A nanobody against an S24/S26 peptidase domain

The target is a protein containing a peptidase S24/S26A/S26B/S26C domain. Its site centres on a strand running from R92 to V96, flanked by L27 and the stretch from T43 to V49 and followed by a segment bearing P100, F101 and P104.

Target sequence: MLDSAASRVARGETVRFRPTGNSMVPLIRSRQLVTVAPVDKATLAVGDVVLARVAGTVYLHKVTAIAGERVQIGNNRGRINGWTSRDRIFGRCVEVDEAPFTNPGAR

Starting nanobody: EVQLVESGGGLVQPGGSLRLSCVGSGRIDHALGMGWYRQAPGQEPEFLARIGYLGSTEYADSVKGRFTISRDLAKSTVYLQMDYLKPEDTAVYYCNAYFLAGNRHAWGQGTQVTVSS

Predicted complex (target, then binder):
């Protein structure tokens, strides 16, 4: 469960774990090892993948919109979890092991 | 918006050394990692080295022991130290950054390295 990871990151720990499910494909595949670090909430940007609480539930999902102190969280399949506050954003995904490196193509 | 600018390429004799630099701008601090690729005329692009957000490094077997990736976070710069250069290392060298947001790569313009007598 993501609640333990959220508590640890909120205390300033960088955590590594393997989330399950397909809600974040292809950015994060089920059981892929991710690293989540504490975040300066002023630097949050749309598209960041964050560990956040929305209406009592902790998600590892993306920032879909920002309006002042309010941050909208959704998965990578078009579902919106809802709006939350910046203080409910505990950390940002900063590494994903075996991240897909697509062929860069010719310059 | 992210921009990457390489420098440090040039002509060098076999056995020589070069240090490439890549200065990043914009939201480069949101990249999951940065690295180096090269492409010689008529060849497929080749991965060389990468450094992750937390500082872990990875190298292609073809350059282990000769190339070293490093970074200066205060300058938003990633380096490739290339030692014991061979004619086979002649290529255009590209800096790369990978972003989880959008599952995308940013690329520099490239810098030419020529190893010749």
């Amino acid at each position: 469960m993501l609640d333990s990871a959220a508590s640890r990151v909120a205390r300033g720990e960088t955590v590594r774990f393997r989330p399950t499910g397909n809600s974040m494909v292809p950015l994060i595949r089920s059981r892929q090892l991710v690293t989540v670090a504490p975040v300066d909430k002023a630097t949050l940007a749309v598209g960041d993948v964050v560990l956040a609480r929305v209406a009592g539930t902790v998600y590892l999902h993306k920032v879909t919109a920002i309006a002042g102190e309010r941050v909208q969280i959704g998965n990578n399949r078009g579902r919106i979890n809802g709006w939350t506050s910046r203080d409910r954003i505990f950390g940002r995904c900063v590494e994903v092991d075996e991240a897909p490196f697509t062929n860069p193509g010719a310059r | 918006e992210v921009q990457l600018v390489e420098s440090g390429g040039g002509l060098v004799q076999p056995g020589g050394s070069l240090r490439l630099s890549c200065v990043g701008s914009g939201r480069i601090d949101h990249a999951l990692g940065m690295g180096w690729y090269r492409q010689a005329p008529g060849q497929e692009p080749e991965f060389l080295a990468r450094i992750g957000y937390l500082g872990s490094t990875e190298y292609a077997d073809s350059v282990k022991g000769r190339f070293t990736i490093s970074r200066d976070l205060a300058k938003s710069t990633v380096y490739l130290q290339m030692d014991y250069l061979k004619p086979e290392d002649t290529a255009v060298y590209y800096c790369n950054a990978y972003f989880l947001a959008g599952n995308r790569h940013a690329w520099g313009q490239g810098t030419q390295v020529t190893v010749s007598s």

Numbering is sequential along each chain and follows no antibody scheme. All structures here are computed models, and the binding outcomes are predictions drawn from them.

At the start, the binder's CDR1 and CDR2 loops meet the target's central strand, while CDR3 reaches the target's L27, V49 and F101. Each trial edits the binder and is compared with the current lead, initially the starting nanobody.

Trial 1, G52D/L54G, is predicted to weaken binding greatly. In CDR2, the binder's G52 grazes the target's E95, while its L54 rests against V94 and E95 and makes a backbone hydrogen bond to E95. The variant has no reliable pose. An acid beside E95 and the loss of leucine packing could both be costly, but the trial cannot separate them.

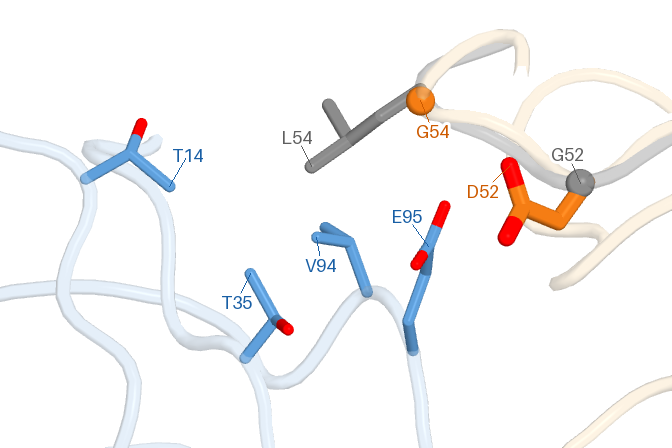
G52D/L54G is laid onto the earlier pose near the target's V94 and E95, with old side chains gray, new ones orange and target residues blue. These views use one predicted model apiece and draw its polar contacts as dashes; the text goes by what most predictions agree on, which may be fewer bonds.

Trial 2 makes L54D alone, and predicted binding falls sharply. The leucine's contacts with the target's V94 and E95 give way to an uncertain arrangement. Aspartate probably suits neither neighbour, offering little nonpolar surface to the valine and a like charge to the glutamate.

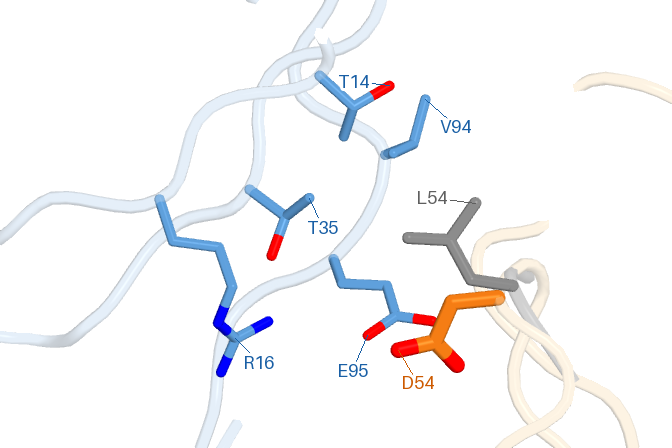
L54D is laid onto the earlier pose beside the target's R16, V94 and E95.

Trial 3, L54V, is predicted to weaken binding. Valine keeps the backbone hydrogen bond and the packing with the target's E95 but no longer reaches V94. Nonpolar character seems to preserve the pose, while leucine's extra length improves the fit.

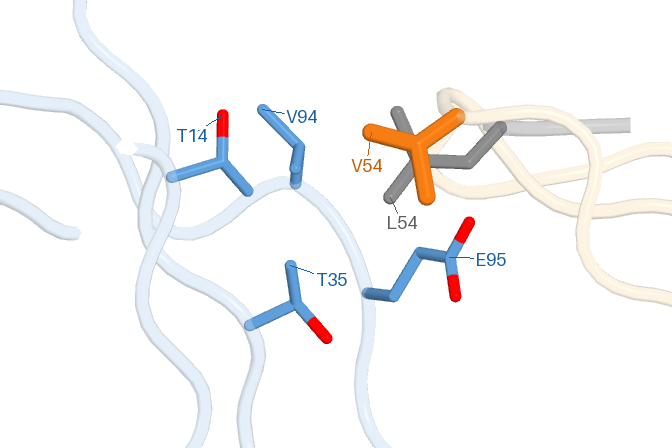
L54V is shown with the target's T14, T35, V94 and E95.

In trial 4, L100V brings a large predicted loss of binding. The binder's L100, in CDR3, nestles among the target's L27, V49, C93 and V96, and with valine the complex cannot be modelled with confidence. Valine is shorter and branches next to the backbone, so it may be unable to fill this hydrophobic patch.

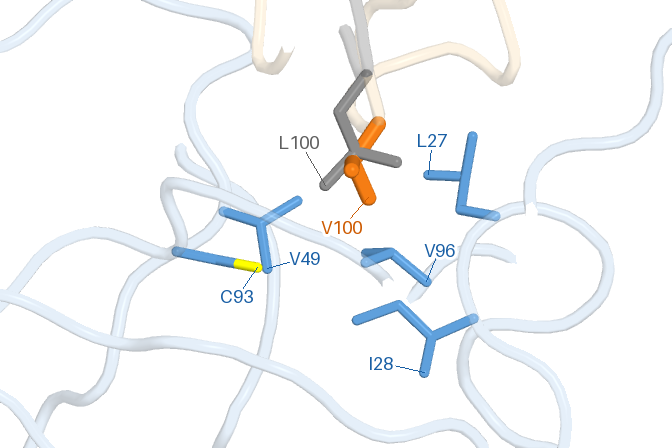
L100V is shown among the target's L27, I28, V49, C93 and V96.

Trial 5 pairs Y53R/S56H and is predicted to weaken binding severely. The binder's Y53 hydrogen-bonds to the target's R92, lies against V94 and makes a backbone hydrogen bond to E95, which the binder's S56 only brushes. No dependable pose emerges. Arginine would remove the ring and put a positive charge near R92, though the histidine may share the blame.

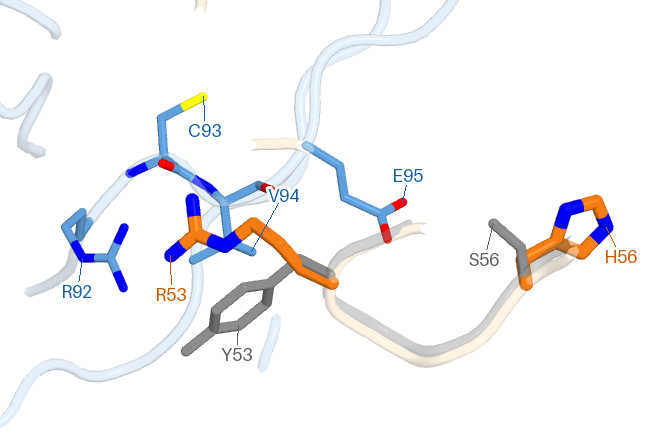
Y53R/S56H is laid onto the earlier pose along the target's R92, C93, V94 and E95.

With Y53H alone, trial 6 gives weaker predicted binding. The tyrosine's contacts with the target's R92, V94 and E95 have no clear replacement, since the pose is uncertain. Histidine is aromatic but smaller and more polar, and may cover the valine less well.

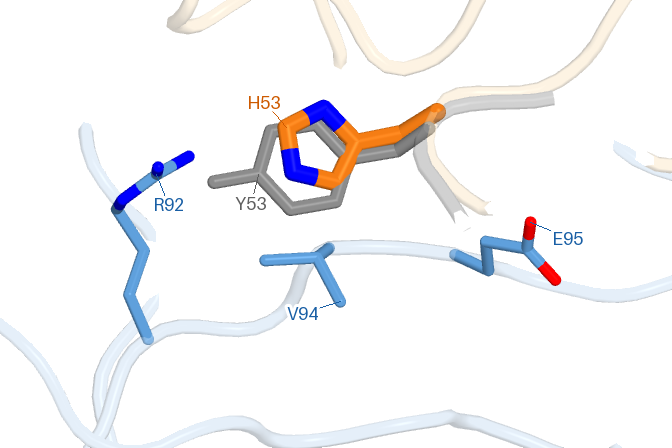
Y53H is shown beside the target's R92, V94 and E95.

Trial 7, L54G/S56T, is expected to bind much more weakly. Glycine removes the side chain lying on the target's V94 and E95, threonine replaces a serine at the margin of E95, and the binder's placement becomes unclear. The earlier substitutions make the missing leucine the likelier cause, although neither edit is isolated.

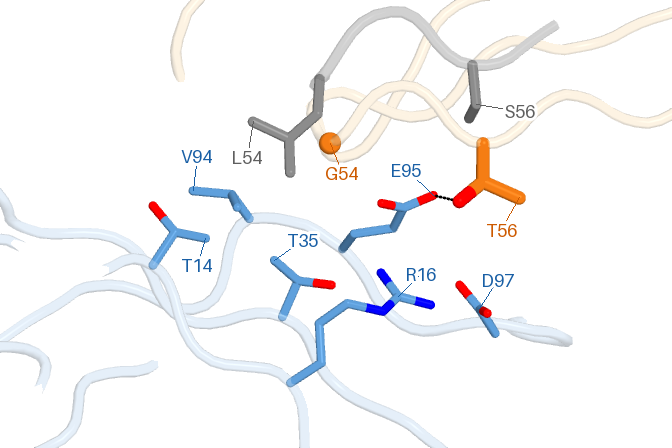
L54G/S56T is shown near the target's V94, E95 and D97.

Trial 8 combines H30S/L54D, and predicted binding drops steeply. In CDR1, the binder's H30 hydrogen-bonds to the target's D48 and the backbone of T43, and leans on R92. The variant yields no trustworthy pose. Serine may be too short to bridge those partners, but L54D is already damaging by itself, so the effect of H30S remains unknown.

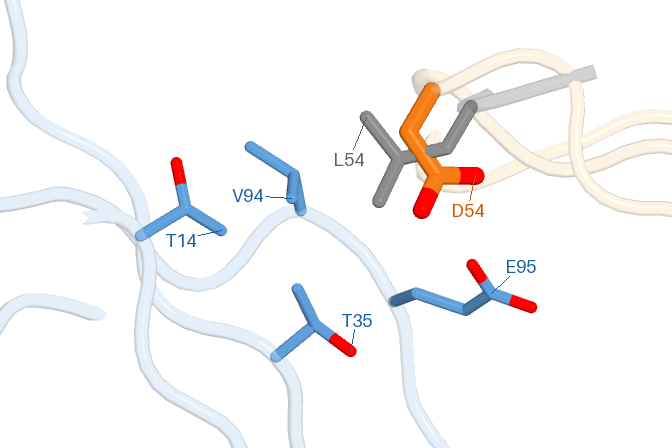
The L54D edit of this pair is shown with the target's T14, T35, V94 and E95.

For trial 9, H30D/L32N, the prediction is far weaker binding. The binder's H30 normally bonds to the target's T43 and D48, and its L32 lies across V94, E95 and V96. Neither new residue can be placed reliably. Aspartate could repel D48, and asparagine is a polar substitute against the valines, so either edit might be responsible.

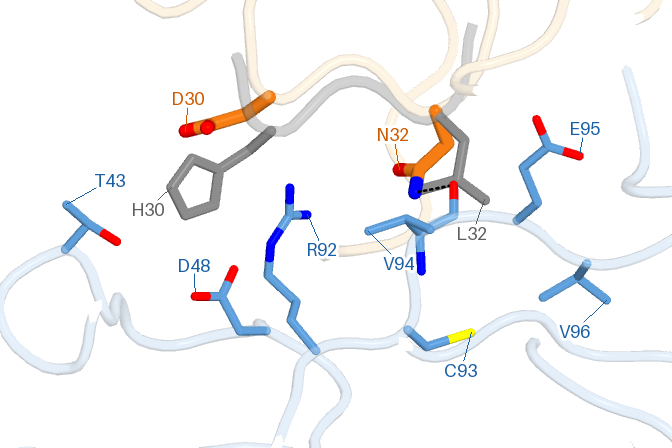
H30D/L32N is shown with the target's T43, D48, R92, V94, E95 and V96.

Trial 10, G52N, is predicted to weaken binding markedly. The glycine makes only glancing contact with the target's E95, and with asparagine the pose is unresolved. So faint a contact does not explain the loss. Asparagine may disturb the loop without gaining a compensating interaction.

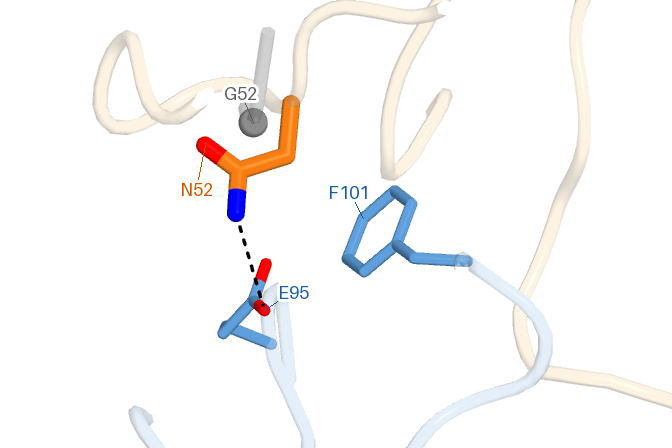
G52N is shown near the target's E95 and F101.

Trial 11, H105Y, is predicted to strengthen binding. The histidine in CDR3 rests only on the target's F101. Tyrosine lies against P100, F101 and P104 and hydrogen-bonds to the backbone of P100, while the binder's Y53 gains packing on the target's E95. A larger ring tipped with a hydroxyl plausibly suits this proline-rich surface and its available backbone. H105Y is carried forward in the current lead.

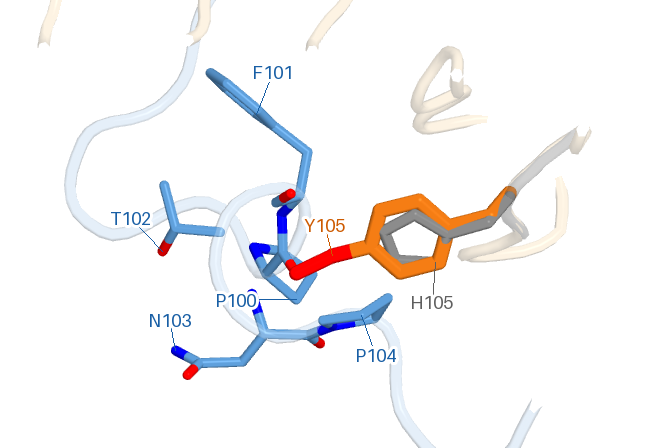
H105Y is shown against the target's P100, F101 and P104.

In trial 12, Y105N is predicted to weaken binding substantially. The tyrosine's packing on the target's P100, F101 and P104 and its hydrogen bond give way to an ill-defined pose. Asparagine can form hydrogen bonds but lacks the ring that histidine and tyrosine share, which suggests that aromatic surface matters here.

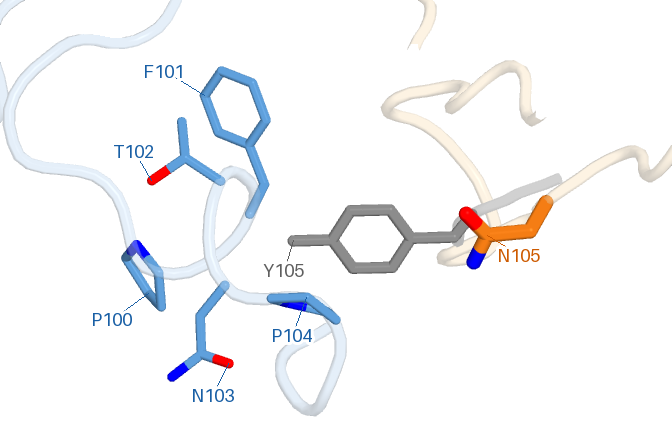
Y105N is shown beside the target's P100, F101 and P104.

Trial 13 introduces G55M, with a large fall in predicted binding. This CDR2 glycine scarcely meets the target's E95, and the methionine variant has no convincing pose. The contacts offer no explanation, though the loop may need a backbone shape that glycine adopts easily.

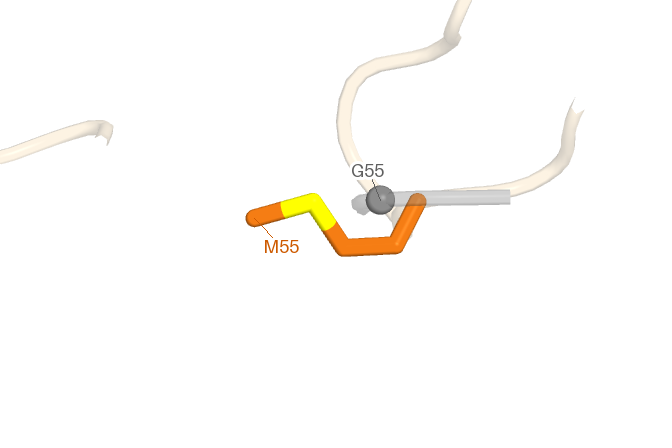
G55M is shown with no target residue close enough to be drawn.

Trial 14, Y53D, is predicted to bind far more weakly. In the current lead, the binder's Y53 lies on the target's V94 and E95 and keeps its backbone hydrogen bond to E95. With aspartate the pose is uncertain. Losing the ring and adding an acid near E95 probably outweigh any attraction to the target's R92.

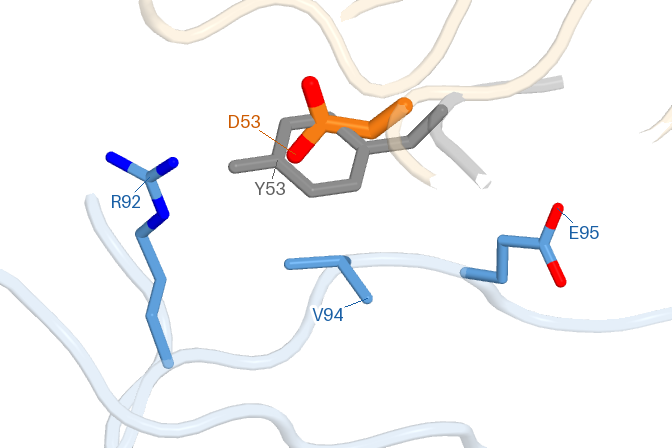
Y53D is shown with the target's R92, V94 and E95.

Trial 15, G52R/E58K, is predicted to strengthen binding greatly. Where glycine merely grazed the target's E95, the binder's R52 packs against it and forms salt bridges with E95 and D97, despite lying near the target's positively charged R16. The binder's E58 had no steady contact, and K58 just skims the target's F101 and T102. The pose shifts, and the framework residues Y94 and W107 lose their respective contacts with the target's R107 and P104.

The salt bridges are an appealing explanation, since arginine has reach and charge that asparagine lacks. Both edits make the binder more positive, however, and neither is tested alone. They join H105Y in the current lead.

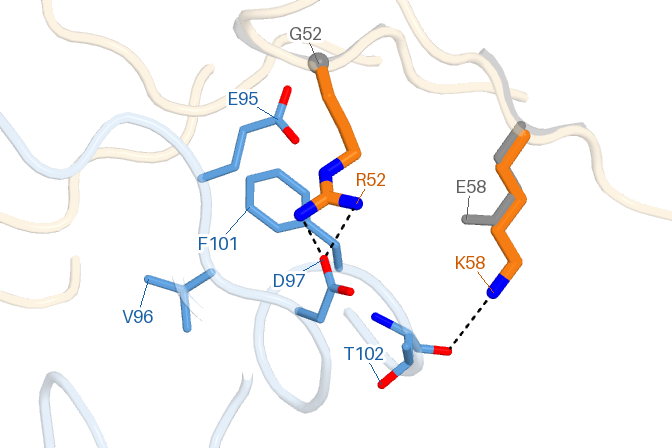
G52R/E58K is shown with the target's E95, D97, F101 and T102.

In trial 16, R27K is predicted to weaken binding considerably. Arginine and lysine both rest on the target's A45, so this CDR1 contact does not account for the result. Elsewhere, the binder's H30 loses its packing on the target's R92, its L32 leaves V96, and its Y53 loses the backbone hydrogen bond to E95. Arginine may help seat the loops in a way lysine cannot.

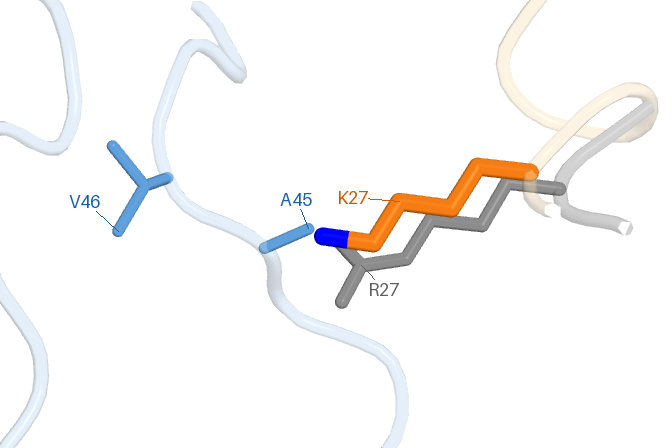
R27K is shown beside the target's A45 and V46.

Trial 17, L32Y, leaves predicted binding much weaker. Leucine fits against the target's V94, E95 and V96, whereas the tyrosine variant settles into no reliable pose. The long, rigid ring may be too bulky for this part of the strand.

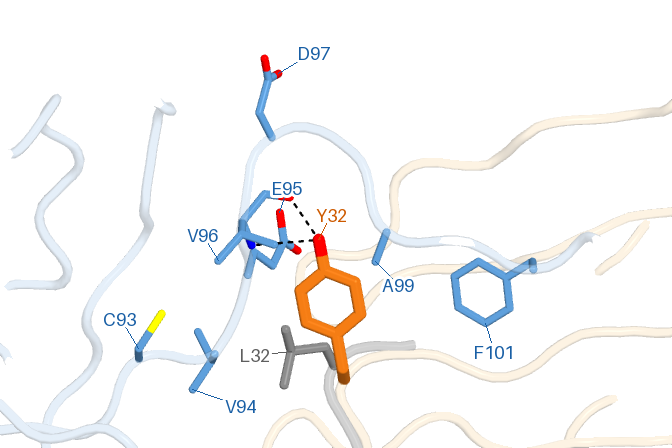
L32Y is shown with the target's V94, E95, V96 and F101.

Trial 18, D29S/L54N, is predicted to weaken binding sharply. The binder's D29 is by now only lightly in touch with the target's R92, while its L54 still packs on E95 and bonds to it through the backbone. The variant's pose is unclear. A polar residue at 54 fits the pattern of earlier losses, but D29S may contribute too.

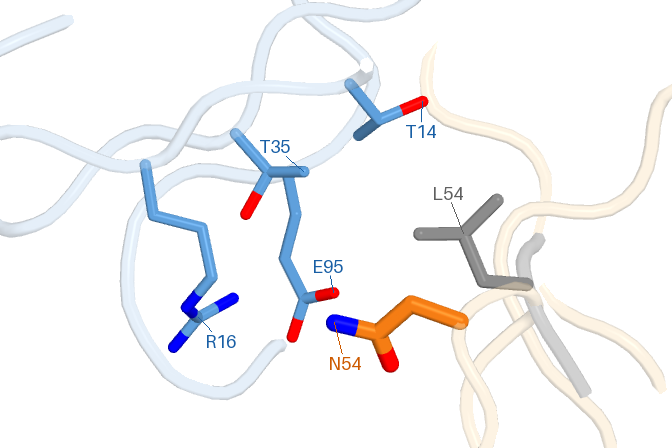
The L54N edit of this pair is shown with the target's T14, R16, T35 and E95.

The best design overall is that of trial 15, carrying G52R/E58K/H105Y. It is predicted to bind much more strongly than the starting nanobody, and its interface is modelled with confidence.

Final nanobody: EVQLVESGGGLVQPGGSLRLSCVGSGRIDHALGMGWYRQAPGQEPEFLARIRYLGSTKYADSVKGRFTISRDLAKSTVYLQMDYLKPEDTAVYYCNAYFLAGNRYAWGQGTQVTVSS

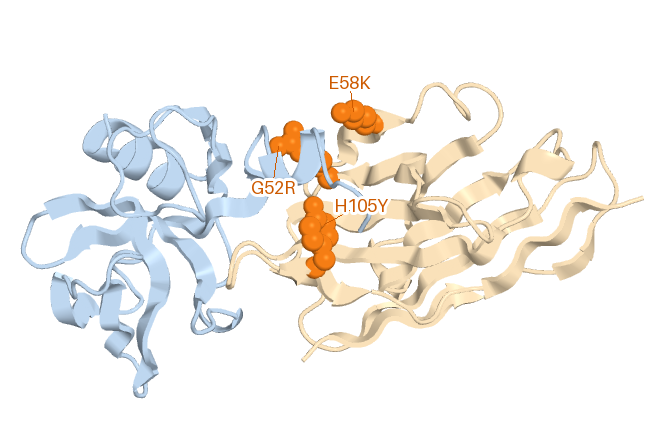
The whole final complex is shown with the target pale blue, the binder pale orange and the side chains that differ from the start as orange spheres.

The predictions favor a binder that covers the target's strand from V94 to V96 with leucine at 32, tyrosine at 53 and leucine at 54, the last two also making backbone hydrogen bonds to E95. They favor leucine at binder position 100 for the hydrophobic patch formed by the target's L27, V49, C93 and V96, and tyrosine at 105 to reach the backbone of the target's P100. Arginine at 52, in company with lysine at 58, complements the target's acidic E95 and D97. The binder's H30 links the target's T43 and D48, though it is never edited alone, and arginine at 27 and glycine at 55 appear worth keeping.

The models disfavor acids at binder positions 53 and 54, shorter side chains in place of the leucines at 54 and 100, a bulky ring at 32, and asparagine at 52 or 105. Size and shape seem to count as much as chemical class, since even leucine to valine and arginine to lysine are predicted to weaken binding.